Designing a minibinder against a probable sulfite-reduction oxidoreductase

The site on this target, an alphaproteobacterial oxidoreductase probably involved in sulfite reduction, posed a problem of mixed chemistry. Its largely helical surface set positively charged arginines among leucine, methionine and aromatic side chains. A binder had to cover greasy patches, which are costly to leave in water, while accommodating charges that are costly to bury.

Target sequence: MGFQATLRADTSAAAPAPAQTDKGTRPMTIIVRDDGFHADDRTDFLDLASDTDPATLDPATTQPIRIAFPSSADGRGFSLARLLRLRGYTGRLRAQGHVLADQYAMARRCGFDEVEIDDTLAARQPEDQWLFRADWKAQNYQSLLRGA

Starting binder, 93 residues: MIEEIIKALKEGNYEEAEELFEKWVREQTGLSEDEDLEELWDDILFLLYSIAYGNFEDAKEYIEFIEKKEAYKEIKDFKSALEAIKEFLEEEQ

The two are predicted to dock like this:
């Protein structure tokens, strides 16, 4: 099932800019924050695999960190993010890859500032599903476990 | 009570383990839902989440951070519960 779930069948009323042509040949990067979808800002991240040992990282680094999520069932990225924060990392932290809208509150709670997904995943989970999770500080932890 | 939490963990029933853990903590402390213990609930959430995804080395390290928190000294048998979970993690190795 394509990107159809979040988009209308027509483009009536206020036609968006031609940014949609990029979807035909390349995945479009979408950044999710508490207020919804954003374009990628192309920050130079230190890229980490989800299985990185947090003890090997300098928590004083000022470099933004991006942790890869190779599947939504691989929760090690959340553990890594939490351990980085506990060890003192205060920089910008991004979750990238297979993160579901139901996992957004968990991502924020464990210390991620934002989530990076491609247009295929965004088509399956429209912006309003992520916004439903955006009040992550108000969620009790039982709801967060169920969302994972 | 701790035995029930460990049984739930062994069976992969992580939502049940969380519910039992919360119930047990509320019984030990008398806390209502409205009381400000968000850090404790986050610690429990993250610990159980790490276990649910099989990240046992992360879970052990997280227990070390939780054990050191002064705020938790008032919770009767909390250290014993953490040690029981740690033993469970070691047995699954």
């Amino acid at each position: 099932m394509g990107f159809q779930a979040t988009l209308r069948a027509d483009t009536s009323a206020a036609a968006p800019a031609p940014a949609q042509t990029d979807k035909g040949t390349r995945p479009m990067t979408i950044i999710v924050r508490d207020d919804g979808f954003h374009a990628d800002d192309r920050t130079d991240f230190l890229d980490l695999a989800s299985d990185t040992d947090p003890a090997t990282l300098d928590p004083a680094t000022t470099q933004p960190i991006r942790i890869a999520f190779p599947s939504s069932a691989d929760g090690r990225g959340f553990s890594l993010a939490r351990l980085l924060r506990l060890r003192g990392y205060t920089g910008r932290l991004r979750a990238q890859g297979h993160v579901l809208a139901d996992q957004y509150a968990m991502a924020r709670r464990c210390g991620f500032d934002e989530v990076e997904i491609d247009d295929t995943l965004a088509a399956r989970q429209p912006e309003d599903q992520w916004l439903f999770r955006a009040d992550w500080k108000a969620q009790n932890y039982q709801s967060l476990l169920r969302g994972a | 009570m701790i035995e029930e939490i460990i049984k739930a963990l062994k069976e992969g029933n992580y939502e049940e383990a969380e519910e039992l853990f919360e119930k047990w903590v509320r019984e030990q402390t008398g806390l209502s839902e409205d009381e400000d213990l968000e850090e404790l609930w986050d610690d429990i959430l993250f610990l159980l989440y790490s276990i649910a995804y099989g990240n046992f080395e992360d879970a052990k390290e997280y227990i070390e951070f939780i054990e050191k928190k002064e705020a938790y000294k008032e919770i009767k048998d909390f250290k014993s519960a953490l040690e029981a979970i740690k033993e469970f993690l070691e047995e699954e190795q």

All structures and outcomes here came from computation, and none from measurement. Each design was built on and compared with the working design, meaning the best so far.

Design 1. The substitution D58→N removed a charge from binder helix 4, where the aspartate had formed a salt bridge with target R76 and lain against target S79 and L83. Predicted affinity was lower. The asparagine touched target P54 and L83 in a shifted pose, and binder E18 and E22 lost their hydrogen bonds to the target. This pose probably depended on the salt bridge, so the start remained the working design.

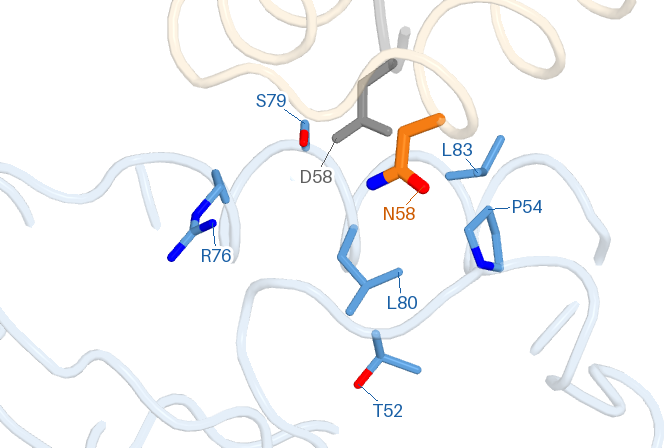
D58→N near target R76, S79 and L83, with the old side chain gray, the new one orange and target residues blue. Dashes in these pictures mark polar contacts in a single prediction; the text goes by what most predictions agree on, which may be fewer bonds.

Design 2. D42→N and L45→S in helix 3 were combined with Y62→L in helix 4. D42 had paired with target R109, L45 had nestled among target M106, Y141, L144 and L145, and Y62 had hydrogen-bonded to target R82 beside L86. The design ranked worse and was dropped. As the binder moved, N42 only grazed R109, S45 had no lasting contact, and L62 met target L83. Losing either the charge pair or the hydrophobic cover could have accounted for this.

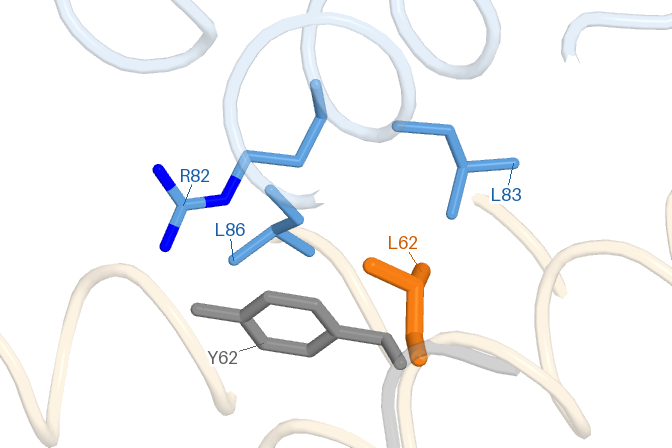
Y62→L beside target R82, L83 and L86.

Design 3. E15→D, D42→G and F46→R came together. E15 had only brushed target R146, D42 had bridged to target R109, and F46 had rested on target R82 and M106. By the model, this design was far less likely to bind, and it was discarded. No reliable pose emerged. Plausibly, the new arginine was repelled by the target's own, while glycine removed an acid and loosened helix 3.

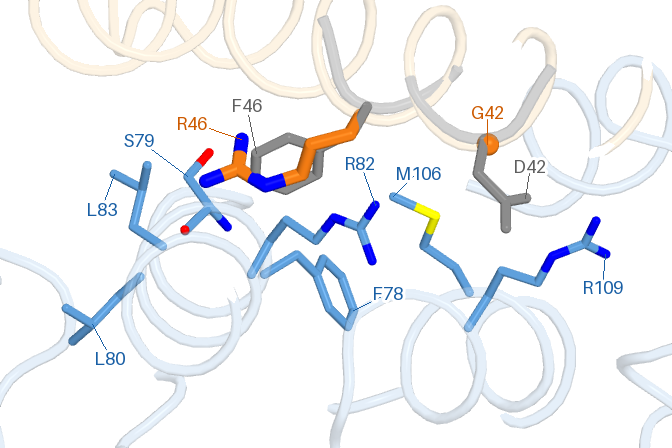
F46→R and D42→G overlaid on the working design's pose, near target R82, M106 and R109.

Design 4. The substitutions were F46→T, Y53→F and D58→L. F46 had covered target R82 and M106, Y53 had lain on target A73 and G75, and D58 had paired with target R76. The result was expected to be a weaker binder and was not kept. In an altered pose, T46 touched target S79 and R82 but not M106, F53 met R76, and L58 met S79. The missing ring at 46 and the missing salt bridge were both plausible causes.

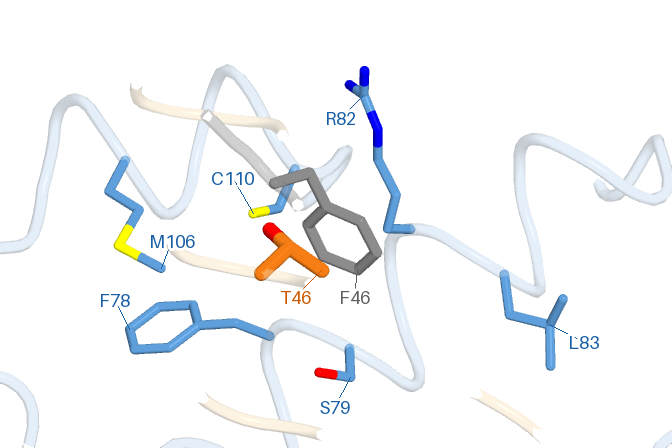
F46→T among target F78, S79, R82 and M106.

Design 5. D58→F alone put an aromatic ring in place of the acid that had contacted target R76, S79 and L83. It ranked worse, leaving the working design unchanged. The model could not place the binder with confidence, so new contacts were unknown. As with asparagine and leucine, the side chain could not supply the charge that this pose seemed to need.

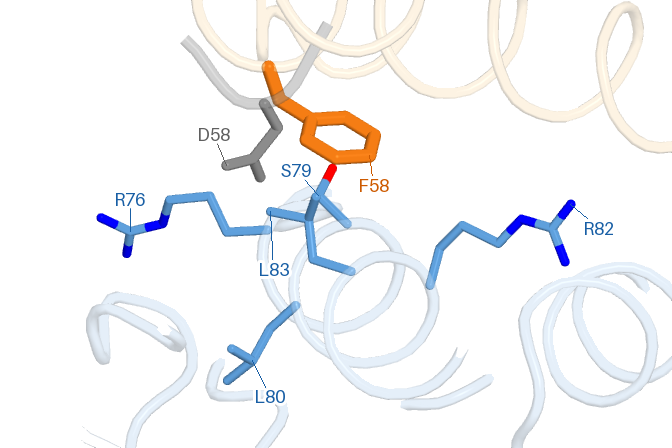
D58→F near target R76, S79 and L83.

Design 6. E22→L in helix 2 accompanied I44→F and L45→V in helix 3. E22 had touched target Y141 and hydrogen-bonded to target Q142, I44 had skimmed Y141, and L45 had reached the hydrophobic patch around it. Predicted affinity fell, and the substitutions were set aside. The pose changed, and none of the new side chains held a contact. Valine, like serine earlier, may have been too short at 45.

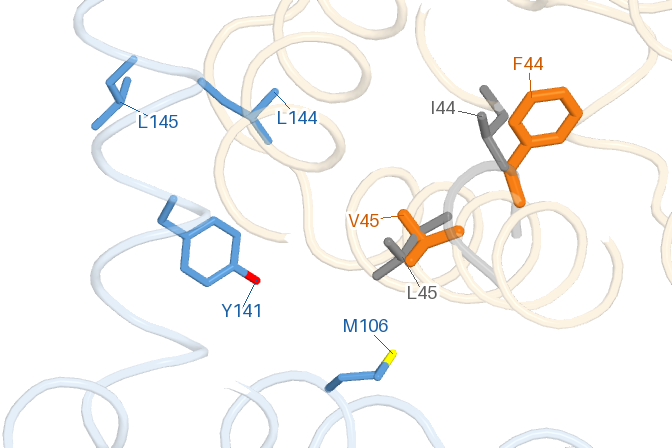
L45→V and I44→F facing target M106, Y141, L144 and L145.

Design 7. S50→A, Y53→F and Y62→M each removed a hydroxyl. S50 had hydrogen-bonded to target S79, Y53 had touched target A73 and G75, and Y62 had hydrogen-bonded to target R82. This combination was more likely to bind, by the model, and became the working design. A50 scarcely met S79, F53 lay on target G75 and R76, and M62 spanned target R82, L83 and L86. The binder settled differently: its Y14 hydrogen-bonded to the backbone of A73, its E39 made a backbone hydrogen bond to R82, and its I66 reached L86, while E18 and E22 lost their hydrogen bonds. Flexible methionine may have suited the leucine patch, though no substitution was tested alone.

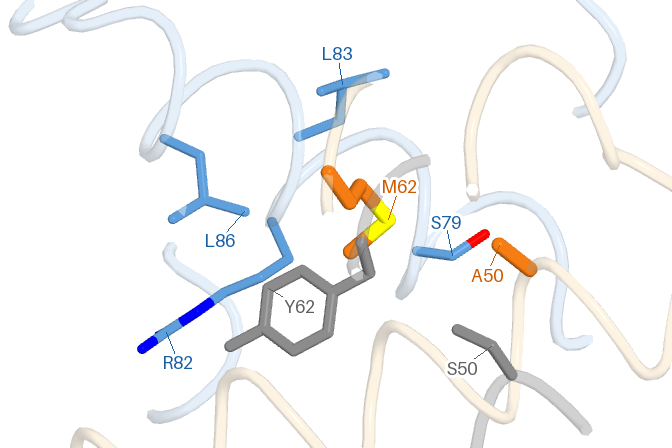
Y62→M and S50→A beside target S79, R82, L83 and L86.

Design 8. E35→Q, D42→Q and I66→T were made together. Loop residue E35 had been marginally in touch with target Y141, D42 had bridged to target R109, and I66 had leaned on target L86. The design ranked worse and went no further. Q42 still lay against R109 without the charge pairing, Q35 brushed target Q142, and T66 lost contact. Fresh contacts with target Q103 and Y141 in the shifted pose apparently did not make up for these losses.

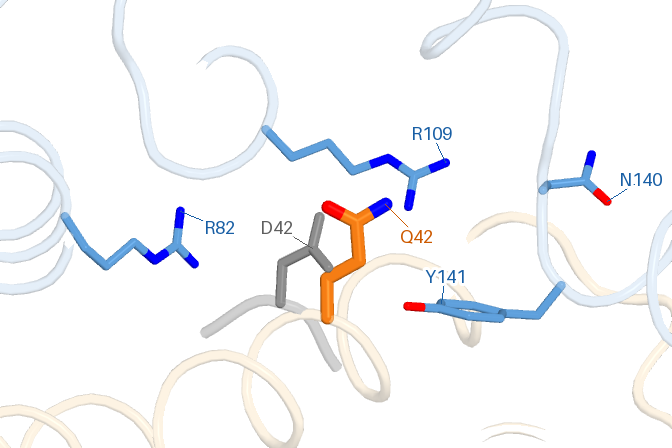
D42→Q near target R82 and R109.

Design 9. E22→Y, E38→R and D42→N replaced three acids. E22 and E38 had lightly touched target S143 and Y141 respectively, and D42 had paired with target R109. Predicted affinity was much lower, so design 7 stayed in place. Y22 found Y141, but R38 made no stable contact and N42 only skimmed target R82 and R109. The pose moved, breaking the hydrogen bonds from binder Y14 and E39. Making this face more positive probably worked against it opposite the target's arginines.

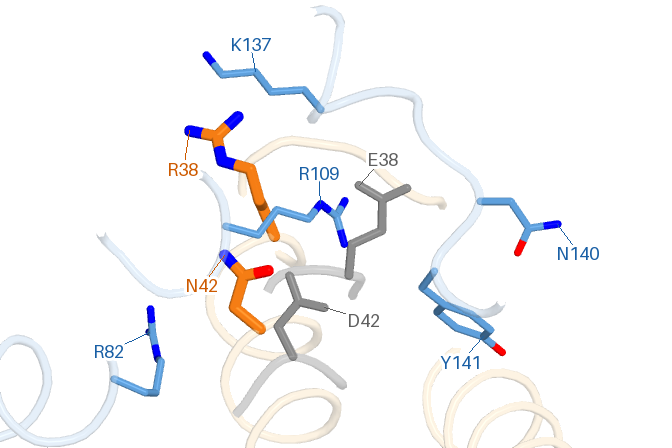
D42→N and E38→R near target R82, R109 and Y141.

Design 10. D58→N was tried on the current working design, where D58 lay against target P54 and L83, close to the like charge of target D53. This time the result was expected to be a stronger binder, and it was carried forward. N58 kept the contacts with P54 and L83. The contrast with design 1 probably reflected the surroundings: there the amide had cost a salt bridge, whereas here it relieved a repulsion.

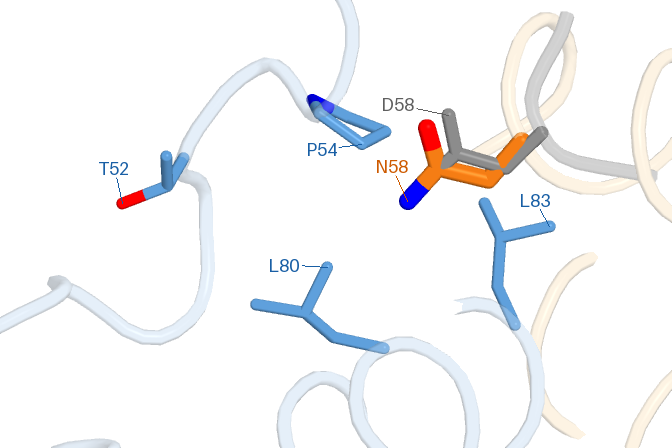
D58→N beside target P54 and L83.

Design 11. W41→Y put a smaller aromatic in helix 3, where the tryptophan had rested on target Y141. The ranking was essentially unchanged, and the substitution was not adopted. Y41 touched target L145 instead, apparently trading one hydrophobic contact for a comparable one.

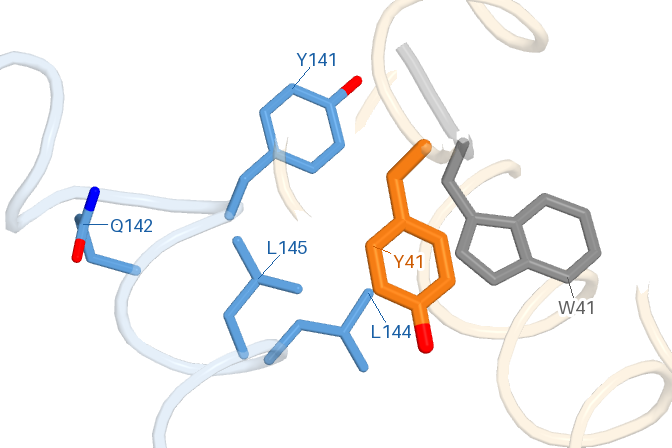
W41→Y near target Y141 and L145.

Design 12. Y14→M, E22→Y and R26→F all lay in helix 2. Y14 had hydrogen-bonded to the backbone of target A73, while E22 and R26 had touched target L145. Predicted affinity stayed about level, and design 10 remained the working design. Y22 spread over target Y141, L144 and L145, and F26 kept L145, but M14 only grazed target M106. Added packing may have offset the lost hydrogen bonds, which included one from binder E38 to target N140.

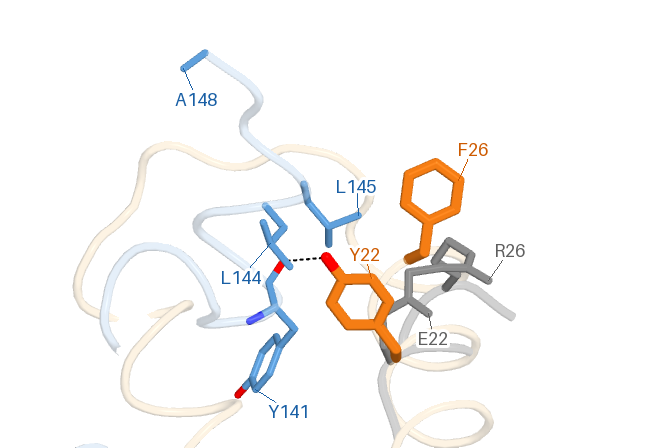
E22→Y and R26→F facing target Y141, L144 and L145.

Design 13. The substitutions were K10→R, E18→D and E74→N. Neither K10 in helix 1 nor E74 in a loop had held a target contact, and E18 in helix 2 had just reached target Y141. The design ranked better, and all three were kept. R10 and N74 remained off the interface, while D18 formed a salt bridge with target R109. That pairing was the likeliest reason, although it was not isolated and binder E38 lost its hydrogen bond to target N140.

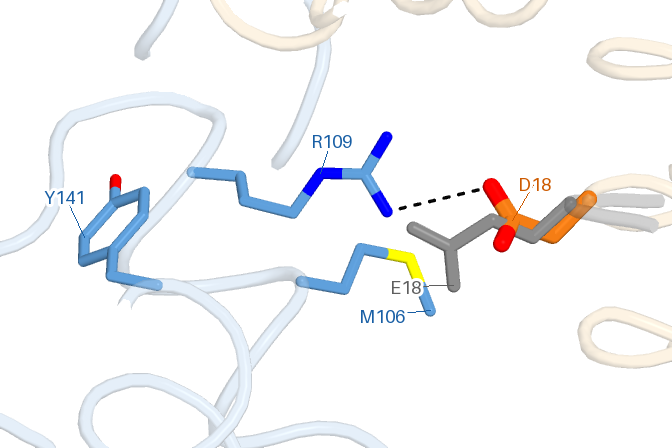
E18→D near target M106, R109 and Y141.

Design 14. D18→N, A50→E and E61→P were combined. D18 had paired with target R109, A50 had sat at the edge of target S79, and E61 had bridged to target R87 while touching target L83. The model made this design much less likely to bind, and it was rejected. It gave no trustworthy pose. Possible causes included the loss of the salt-bridging acids, crowding at 50, and a proline disrupting helix 4.

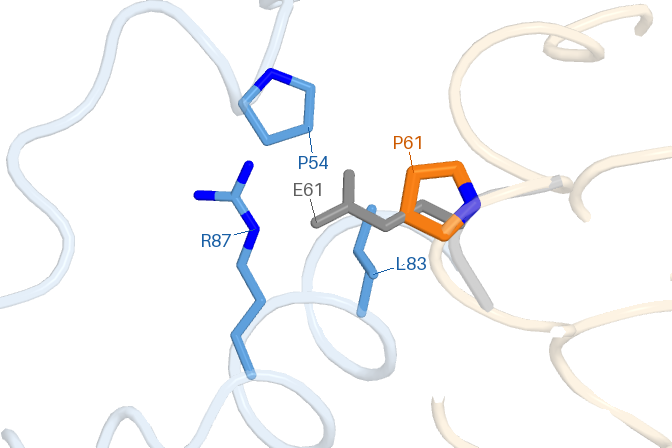
E61→P overlaid on the working design's pose, near target P54, L83 and R87.

Design 15. W41→Y was joined by N55→D and F65→L. W41 by then had no consistent target contact, loop residue N55 lay against target R76, and F65 in helix 4 covered target L86 and R87. Predicted affinity was higher, making this the working design. Y41 stayed clear of the target, D55 and L65 kept their predecessors' partners, and binder Y14 added a hydrogen bond to the backbone of target G75. An acid near R76 may have helped, but the contacts did not clearly explain the gain.

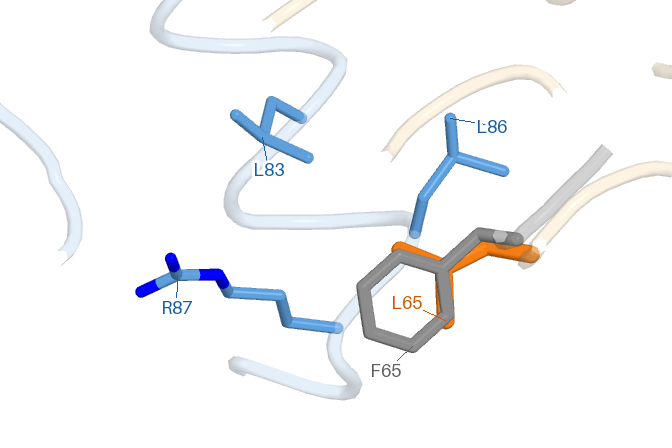
F65→L beside target L83, L86 and R87.

Design 15 was the best overall, ranking far better than the start with a confidently predicted interface. It carried the substitutions from designs 7, 10, 13 and 15.

Final binder: MIEEIIKALREGNYEEADELFEKWVREQTGLSEDEDLEELYDDILFLLYAIAFGDFENAKEMIELIEKKEAYKNIKDFKSALEAIKEFLEEEQ

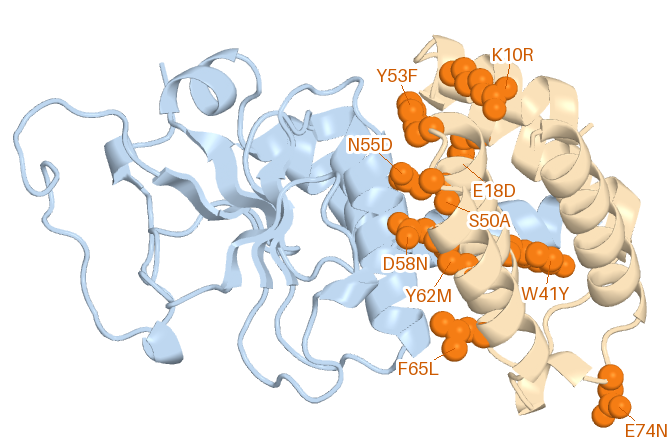
The whole final complex, with the target pale blue, the binder pale orange and side chains that differ from the start as orange spheres.

For this target, the predictions favored acids facing the arginines: binder D18 and D42 at target R109, D43 at R82, and E61 at R87. They also favored aromatic rings at binder 46, 49 and 53, over target G75, F78 and M106, and aliphatic side chains at 62, 65 and 66, over target L83 and L86. Binder Y14 supplied hydrogen bonds to the target backbone at A73 and G75, though design 12 suggested that its loss could be offset. Position 58 depended on the pose, favoring an acid when paired with target R76 and a neutral amide when near target D53.

The predictions disfavored designs that removed the acid at binder 42, shortened L45, gave up the ring at 46, added arginine at 38 or 46, or put proline in helix 4. Each of these came alongside other substitutions, so its individual cost remained uncertain.